# Changing a minibinder against a DUF3783 domain

A glutamate on one of the target's helices stood out in this binding site, a negative charge with a leucine, a methionine and a tryptophan nearby. The target was a DUF3783 domain-containing protein from Eubacteriales, and the binder was a 72-residue minibinder. All structures and outcomes here came from computer prediction, with no assay behind them.

Target sequence: MALVLYHVEDAAKEKQLSALCRELHLTARRLTNADRDRAVAALCGEKVNANVQKAPAGYKLPEVLIFSGFAGEMLDVFLAAYKKAGIAPIPLKAVHTEYNNKWSLYTLCEELRREHAAMLLRGSFGK

Starting binder: SEEDEEFVREQFEEFGPKSRTFRDFLRAEYKDIIDRVFRRGGDPFENFKSLPPSDRRKVVKAVKRYADLQDV

Modelled complex:
């Protein structure tokens, strides 16, 4: 089952994202800070037995998109439709895989944040 | 093509050294091919170039999809 997990801070962006998912017959699920210590597999509706790294007190989720259960071409369709709809970018994005299945949402978001920051630094370094 | 090879080189330089999510994204689709590309002790781009043409096309496709994902 194709599932889009999201955390966004802007109500207009959330409405655009929800409408897009509805148009494409995708299930959208909102993530909140209460989800920060849950395994990615659990958020995707799977049973998981994992000891996950917990977020520090006061952790606030960044904006993030997580895609689960997409057939190869369906993700391409979603990405093209997202760009065409003109919805503001969400830099932190991941696909649910067997490799991040047992990460906490916190761990996944921080890895994505670290990688995004490294990408920006590399681009700004411009050598 | 040479354009696709240069694109792969750029993406490997941008993401490959420290992006666990990049490598895991590629591995989820083409595990055996990607494991050969990112094997320990080798240069990923040179390993990519050594692949058969059909395998190279699969890597190009996956890398382009990851880049599209980052643009959203």
């Amino acid at each position: 089952m194709a599932l889009v997990l999201y955390h966004v801070e802007d109500a207009a962006k959330e409405k655009q994202l929800s409408a897009l998912c509805r148009e494409l017959h995708l299930t959208a699920r909102r993530l909140t800070n209460a989800d920060r210590d849950r395994a990615v597999a659990a958020l995707c509706g799977e049973k998981v037995n994992a000891n996950v790294q917990k977020a520090p007190a006061g952790y606030k989720l960044p904006e993030v998109l997580i895609f689960s259960g997409f057939a190869g071409e369906m993700l391409d369709v979603f990405l093209a439709a997202y760009k065409k709809a003109g919805i503001a970018p969400i830099p932190l994005k991941a696909v649910h895989t067997e490799y991040n299945n047992k990460w906490s949402l916190y761990t996944l978001c921080e890895e994505l944040r670290r990688e995004h920051a490294a990408m920006l630094l590399r681009g700004s370094f411009g050598k | 093509s040479e354009e696709d090879e240069e694109f792969v080189r750029e993406q490997f330089e941008e993401f490959g050294p420290k992006s666990r999510t990049f490598r895991d994204f590629l591995r989820a689709e083409y595990k055996d091919i990607i494991d050969r590309v990112f094997r320990r002790g080798g240069d990923p781009f040179e390993n990519f170039k050594s692949l058969p043409p059909s395998d190279r096309r699969k890597v190009v496709k996956a890398v382009k999809r990851y880049a599209d994902l980052q643009d959203v």

That glutamate, target E115, accepted hydrogen bonds from binder S19, R20 and T21. Binder helix 2 lay across target V95, T97, Y99 and W103, while helix 5 and the tail met target F67, D76, L79, K83 and K93.

Each variant was compared with the parent sequence, the best design up to that point. All changes were in the binder, and any residue numbered above 72 belongs to the target.

## F7Y + T21M

F7Y + T21M was computed to be favorable and became the parent sequence. T21, in helix 2, had hydrogen-bonded to target E115 and packed against it and L112. Methionine gave up the hydrogen bonds but kept the packing and extended it to W103 and E111. A longer nonpolar side chain plausibly suited this patch. Position 7 made no steady contact with either residue, although neither change was tested alone.

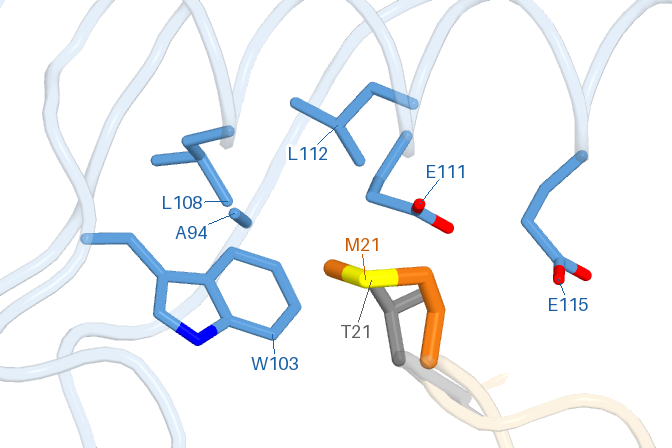
T21M is shown near target W103, L108, E111, L112 and E115, with the old side chain gray, the new one orange and target residues blue. Each close-up shows one of several predicted models, with close polar atoms joined by dashes; the text goes by what most predictions agree on, which may be fewer bonds.

## Q11F

Q11F was computed to be roughly neutral, so the parent sequence stayed. Q11, in helix 1, had no lasting contact, whereas phenylalanine reached target F125. Binder E14 gained a salt bridge to R122, but the backbone hydrogen bonds from E13 and E14 to that arginine disappeared. The gains and losses may have cancelled.

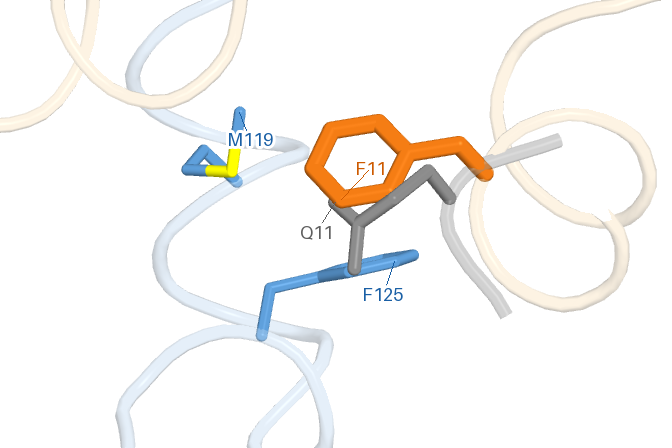
Q11F is shown with target M119 and F125, with the old binder laid onto the new pose.

## Y66K

Y66K was expected to reduce affinity. In helix 5, lysine formed a salt bridge with target E115 where tyrosine had made no steady contact. However, binder M21 stopped packing against E115, and E13 lost its backbone bond to R122. The new charge pair perhaps disturbed more useful contacts.

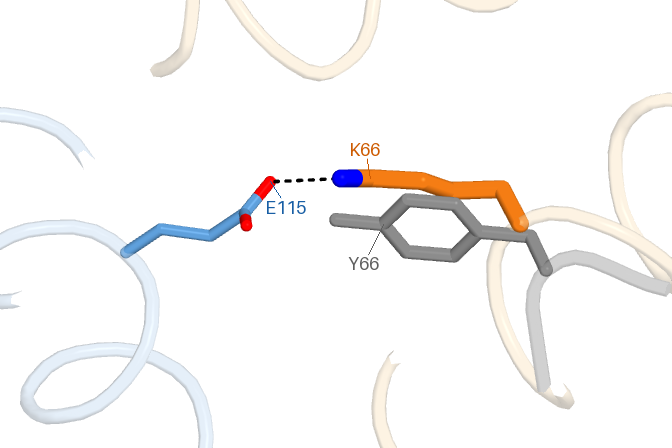
Y66K is shown with target E115.

## D24Y

The change D24Y was computed to be unfavorable. D24, in helix 2, had rested against target Y99. With tyrosine, the binder could not be placed reliably, so crowding by the larger ring remained only a possible explanation.

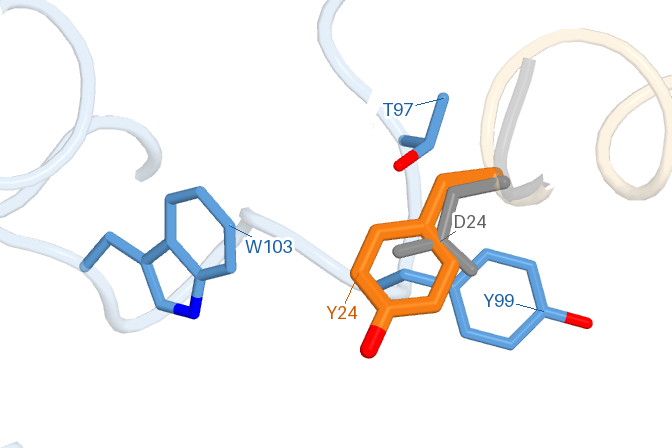
D24Y is shown with target T97, Y99 and W103.

## R65H

For R65H, the expectation was reduced affinity. The helix 5 arginine had formed a salt bridge with target D76, packed against L75 and D76, and hydrogen-bonded to the backbone of target G72. Histidine managed only a hydrogen bond to D76. Shorter and mostly uncharged, it probably lacked both the reach and the charge this site favored.

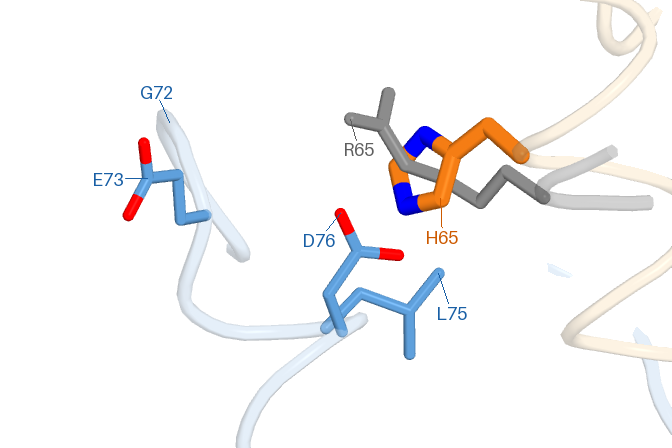
R65H is shown with target G72, E73, L75 and D76.

## R20L

R20L was computed to be unfavorable. At the start of helix 2, both side chains packed against target W103, but leucine cannot offer the attraction between a cation and an aromatic ring. That may have mattered, as may the loss of binder A28's contact with T97 and of backbone bonds to R122.

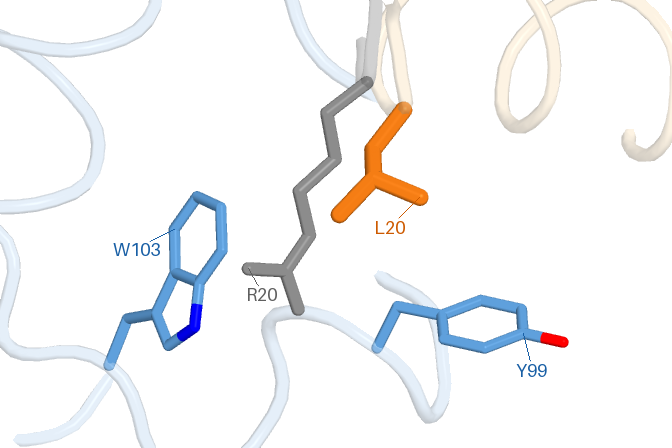
R20L is shown with target Y99 and W103.

## E14I

E14I was expected to enhance affinity and was carried forward. Isoleucine kept this helix 1 position's backbone hydrogen bond to target R122 and added packing against M119, a natural partner for a nonpolar side chain. Contacts also shifted elsewhere, with binder M21 reaching L108 and binder V72 leaving L79 and Y82, so the benefit may not have been wholly local.

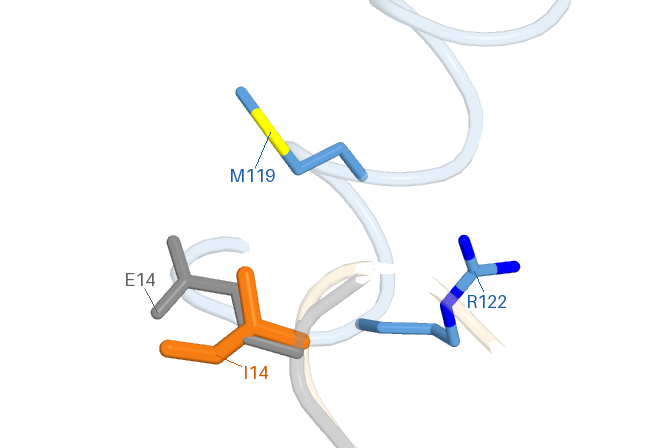
E14I is shown with target M119 and R122.

## I14V + S19N

Together, I14V + S19N were computed to be unfavorable. Valine still touched target M119, but the backbone bond to R122 was gone. In the loop before helix 2, asparagine preserved serine's hydrogen bond to E115 and added packing. The lost bond was a plausible cause, though the two changes could not be separated.

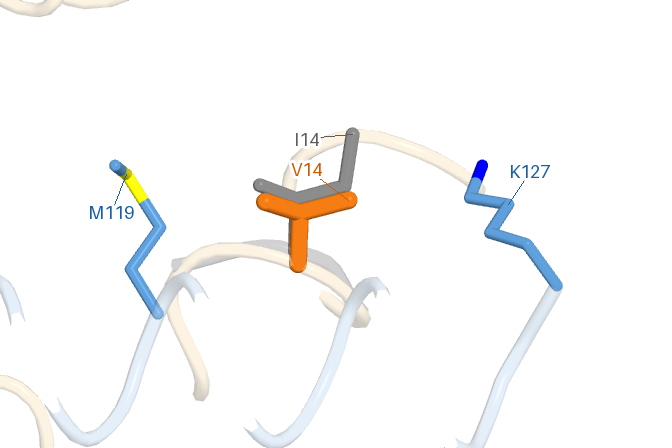
I14V is shown with target M119 and K127.

## S19Y + R20I + M21R

S19Y + R20I + M21R was expected to reduce affinity sharply, and the model found no dependable binding arrangement. These residues had all hydrogen-bonded to target E115 in the parent sequence, with R20 against W103 and M21 in the adjoining patch. Adding bulk at 19 and moving the charge from 20 to 21 probably disrupted this cluster, but no single change could be blamed.

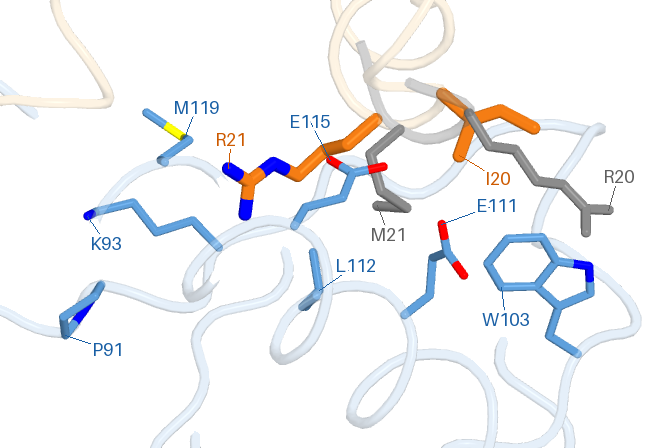
R20I and M21R are shown with target residues including W103, E111, L112 and E115.

## F15V + A28S

An unfavorable result was computed for F15V + A28S. In helix 1, valine still met target M119, but the backbone bond F15 had made to R122 was lost. In helix 2, serine touched T97 as alanine had. Either the smaller side chain at 15 or the more polar one at 28 could have fitted less well.

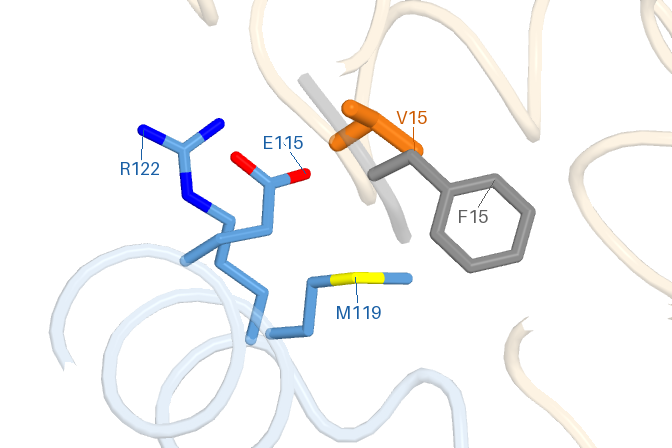
F15V is shown with target E115, M119 and R122.

## E13R

E13R was computed to be favorable, giving a new parent sequence. The helix 1 glutamate had only grazed target R122. Arginine hydrogen-bonded to it through its own backbone and also bonded to the backbone of R122. Although two arginines might seem to repel, a long hydrogen-bond donor can reach a backbone carbonyl, which probably helped here.

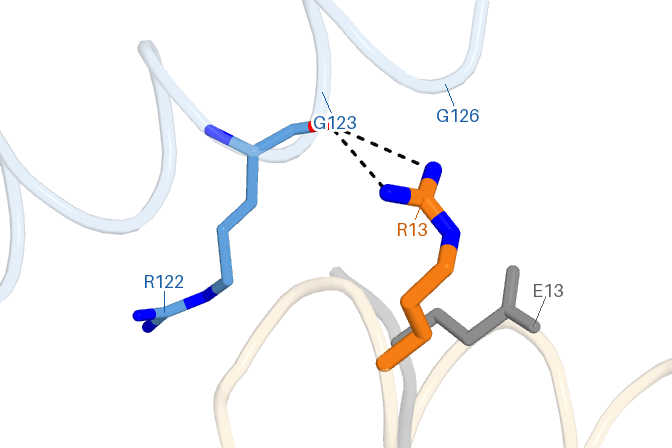
E13R is shown with target R122, G123 and G126.

## Q11F with I14 and R13 present

On this parent sequence, Q11F was expected to reduce affinity. Phenylalanine again reached target F125, but binder R13, I14 and F15 each lost a hydrogen bond to R122. The aromatic contact seemed to pull helix 1 out of position, at a cost that depended on the surrounding sequence.

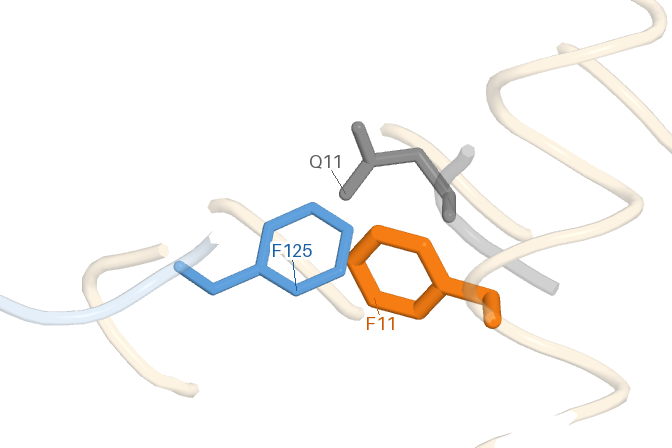
Q11F is shown with target F125.

## F25L

F25L was computed to be strongly unfavorable. The helix 2 phenylalanine had packed against V95 on a target strand, and with leucine the predicted placement became uncertain. Both residues are hydrophobic, so the ring's size or flat shape probably mattered.

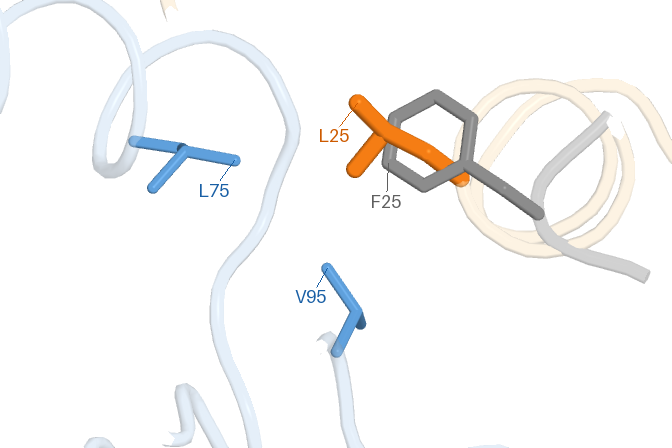
F25L is shown with target L75 and V95.

## P17G + K18N + L69M

The combination P17G + K18N + L69M was expected to reduce affinity. Loop positions 17 and 18 made no steady contact before or after. In helix 5, methionine retained leucine's contacts with target F67 and K93 and added L79. The contacts did not explain the result, although replacing proline with glycine may have loosened the loop.

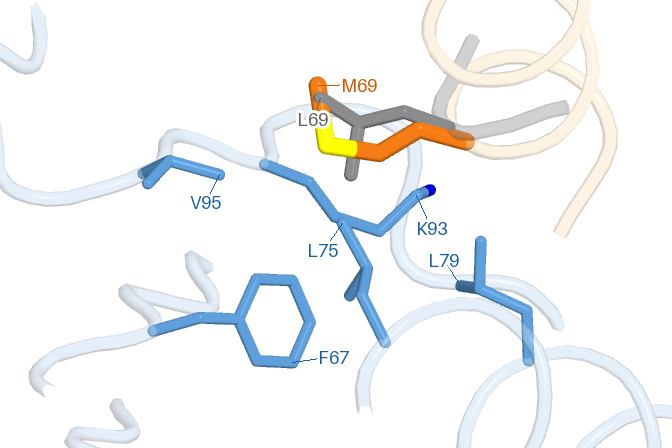
L69M is shown with target F67, L75, L79, K93 and V95.

## Q11F + K18N

Q11F + K18N was computed to be unfavorable. Two positions without steady contacts gained them: F11 met target F125, and N18 made a backbone hydrogen bond to R114. Meanwhile, binder F15 lost its bond to R122 and Q70 left M119. Since Q11F alone had also fared worse than this parent sequence, K18N's own effect was unclear.

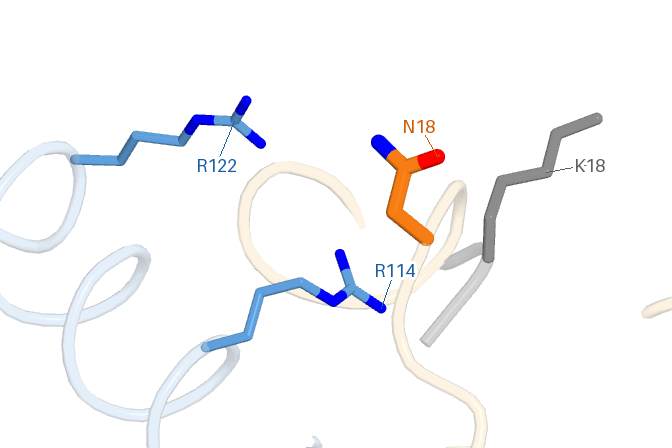
K18N is shown with target R114 and R122, with the old binder laid onto the new pose.

## G16S + F25Y + D68N

G16S + F25Y + D68N was expected to enhance affinity, and all three changes were kept. Loop residue S16, like glycine, only brushed target R122, and Y25 preserved aromatic packing against V95. In helix 5, D68 had sat near the negative charge of target D76, whereas neutral asparagine packed against L79. Binder R65 and L69 also regained L75. Relief of repulsion was a reasonable explanation, but no variant isolated it.

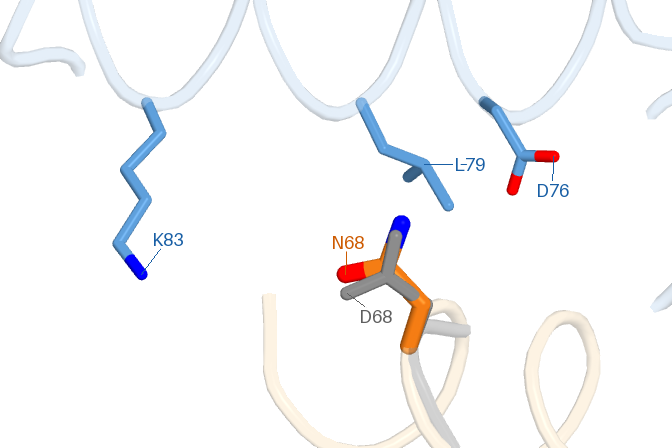
D68N is shown with target D76, L79 and K83.

## F15W + L69I + Q70W

The computed effect of F15W + L69I + Q70W was unfavorable. W15 kept target M119 and added E115, but lost the backbone bond to R122. I69 kept L75 and K93 while losing target F67 and L79. In helix 5, W70 spread beyond glutamine's contact with M119 to L112, E115 and H116, and binder M21 left L108. The added bulk may have displaced better-fitting contacts.

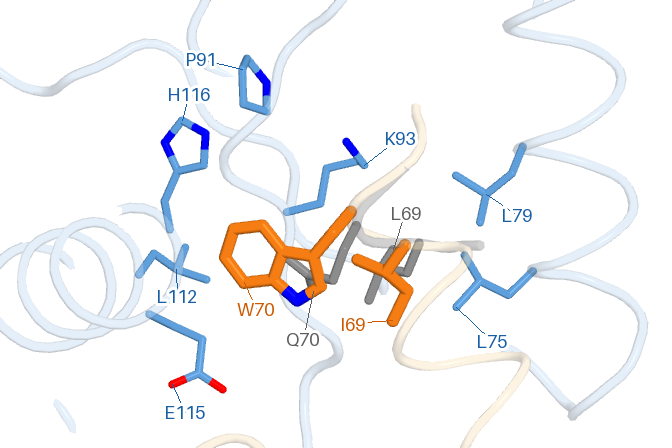
L69I and Q70W are shown with target residues including L75, L79, K93, L112, E115 and H116.

## S16Y

S16Y was expected to reduce affinity greatly. Serine had lightly touched target R122, while tyrosine made no steady contact. Binder M21 lost L108 and gained a backbone bond to E115. These small shifts did not account for so large an effect, though a loop that accepted glycine and serine may have had little room for a ring.

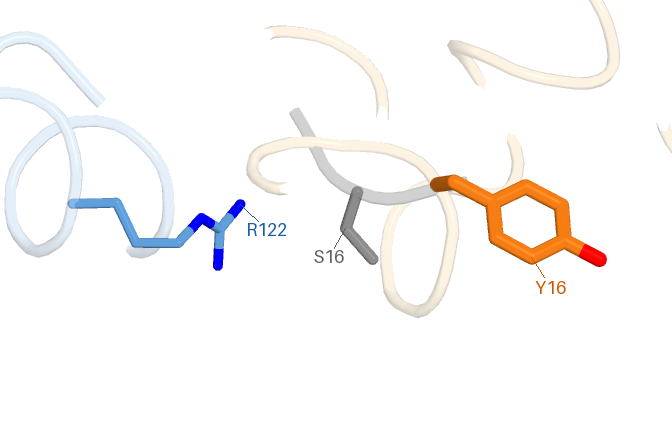
S16Y is shown with target R122.

## The resulting binder

The best design carried F7Y + E13R + E14I + G16S + T21M + F25Y + D68N. It was computed to be far more favorable than the starting binder, with a confidently modelled interface.

Final binder: SEEDEEYVREQFRIFSPKSRMFRDYLRAEYKDIIDRVFRRGGDPFENFKSLPPSDRRKVVKAVKRYANLQDV

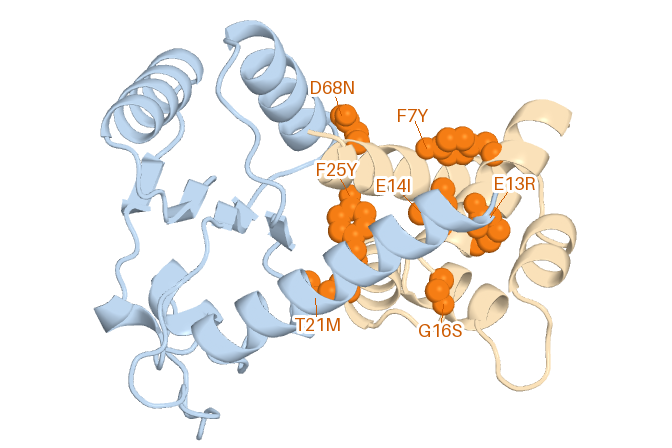
The whole final complex is shown with the target pale blue, the binder pale orange and side chains that differ from the start as orange spheres.

## What this target wants from a binder

At the center of the site, the predictions favored binder S19 hydrogen-bonding to target E115, R20 against W103, and a long nonpolar M21 among W103, L108 and L112. Further along helix 2, they favored an aromatic ring at 25 against V95, with compact D24 and A28 near Y99 and T97.

In helix 1, the preferred set was R13, I14 and F15, holding target R122 through backbone hydrogen bonds while F15 covered M119. In helix 5, it was a long, positive R65 for D76, a neutral N68 near that same acid, and L69 against target F67, L75, L79 and K93. Support for 14 through E14I, and for 13, 20, 25 and 65, came from single changes, whereas 15, 19, 21, 28, 68 and 69 were only changed in combination.

The predictions argued against tyrosine at 16 or 24, leucine at 20 or 25, histidine at 65, and new contacts, such as those of F11 or K66, that came at the expense of established ones.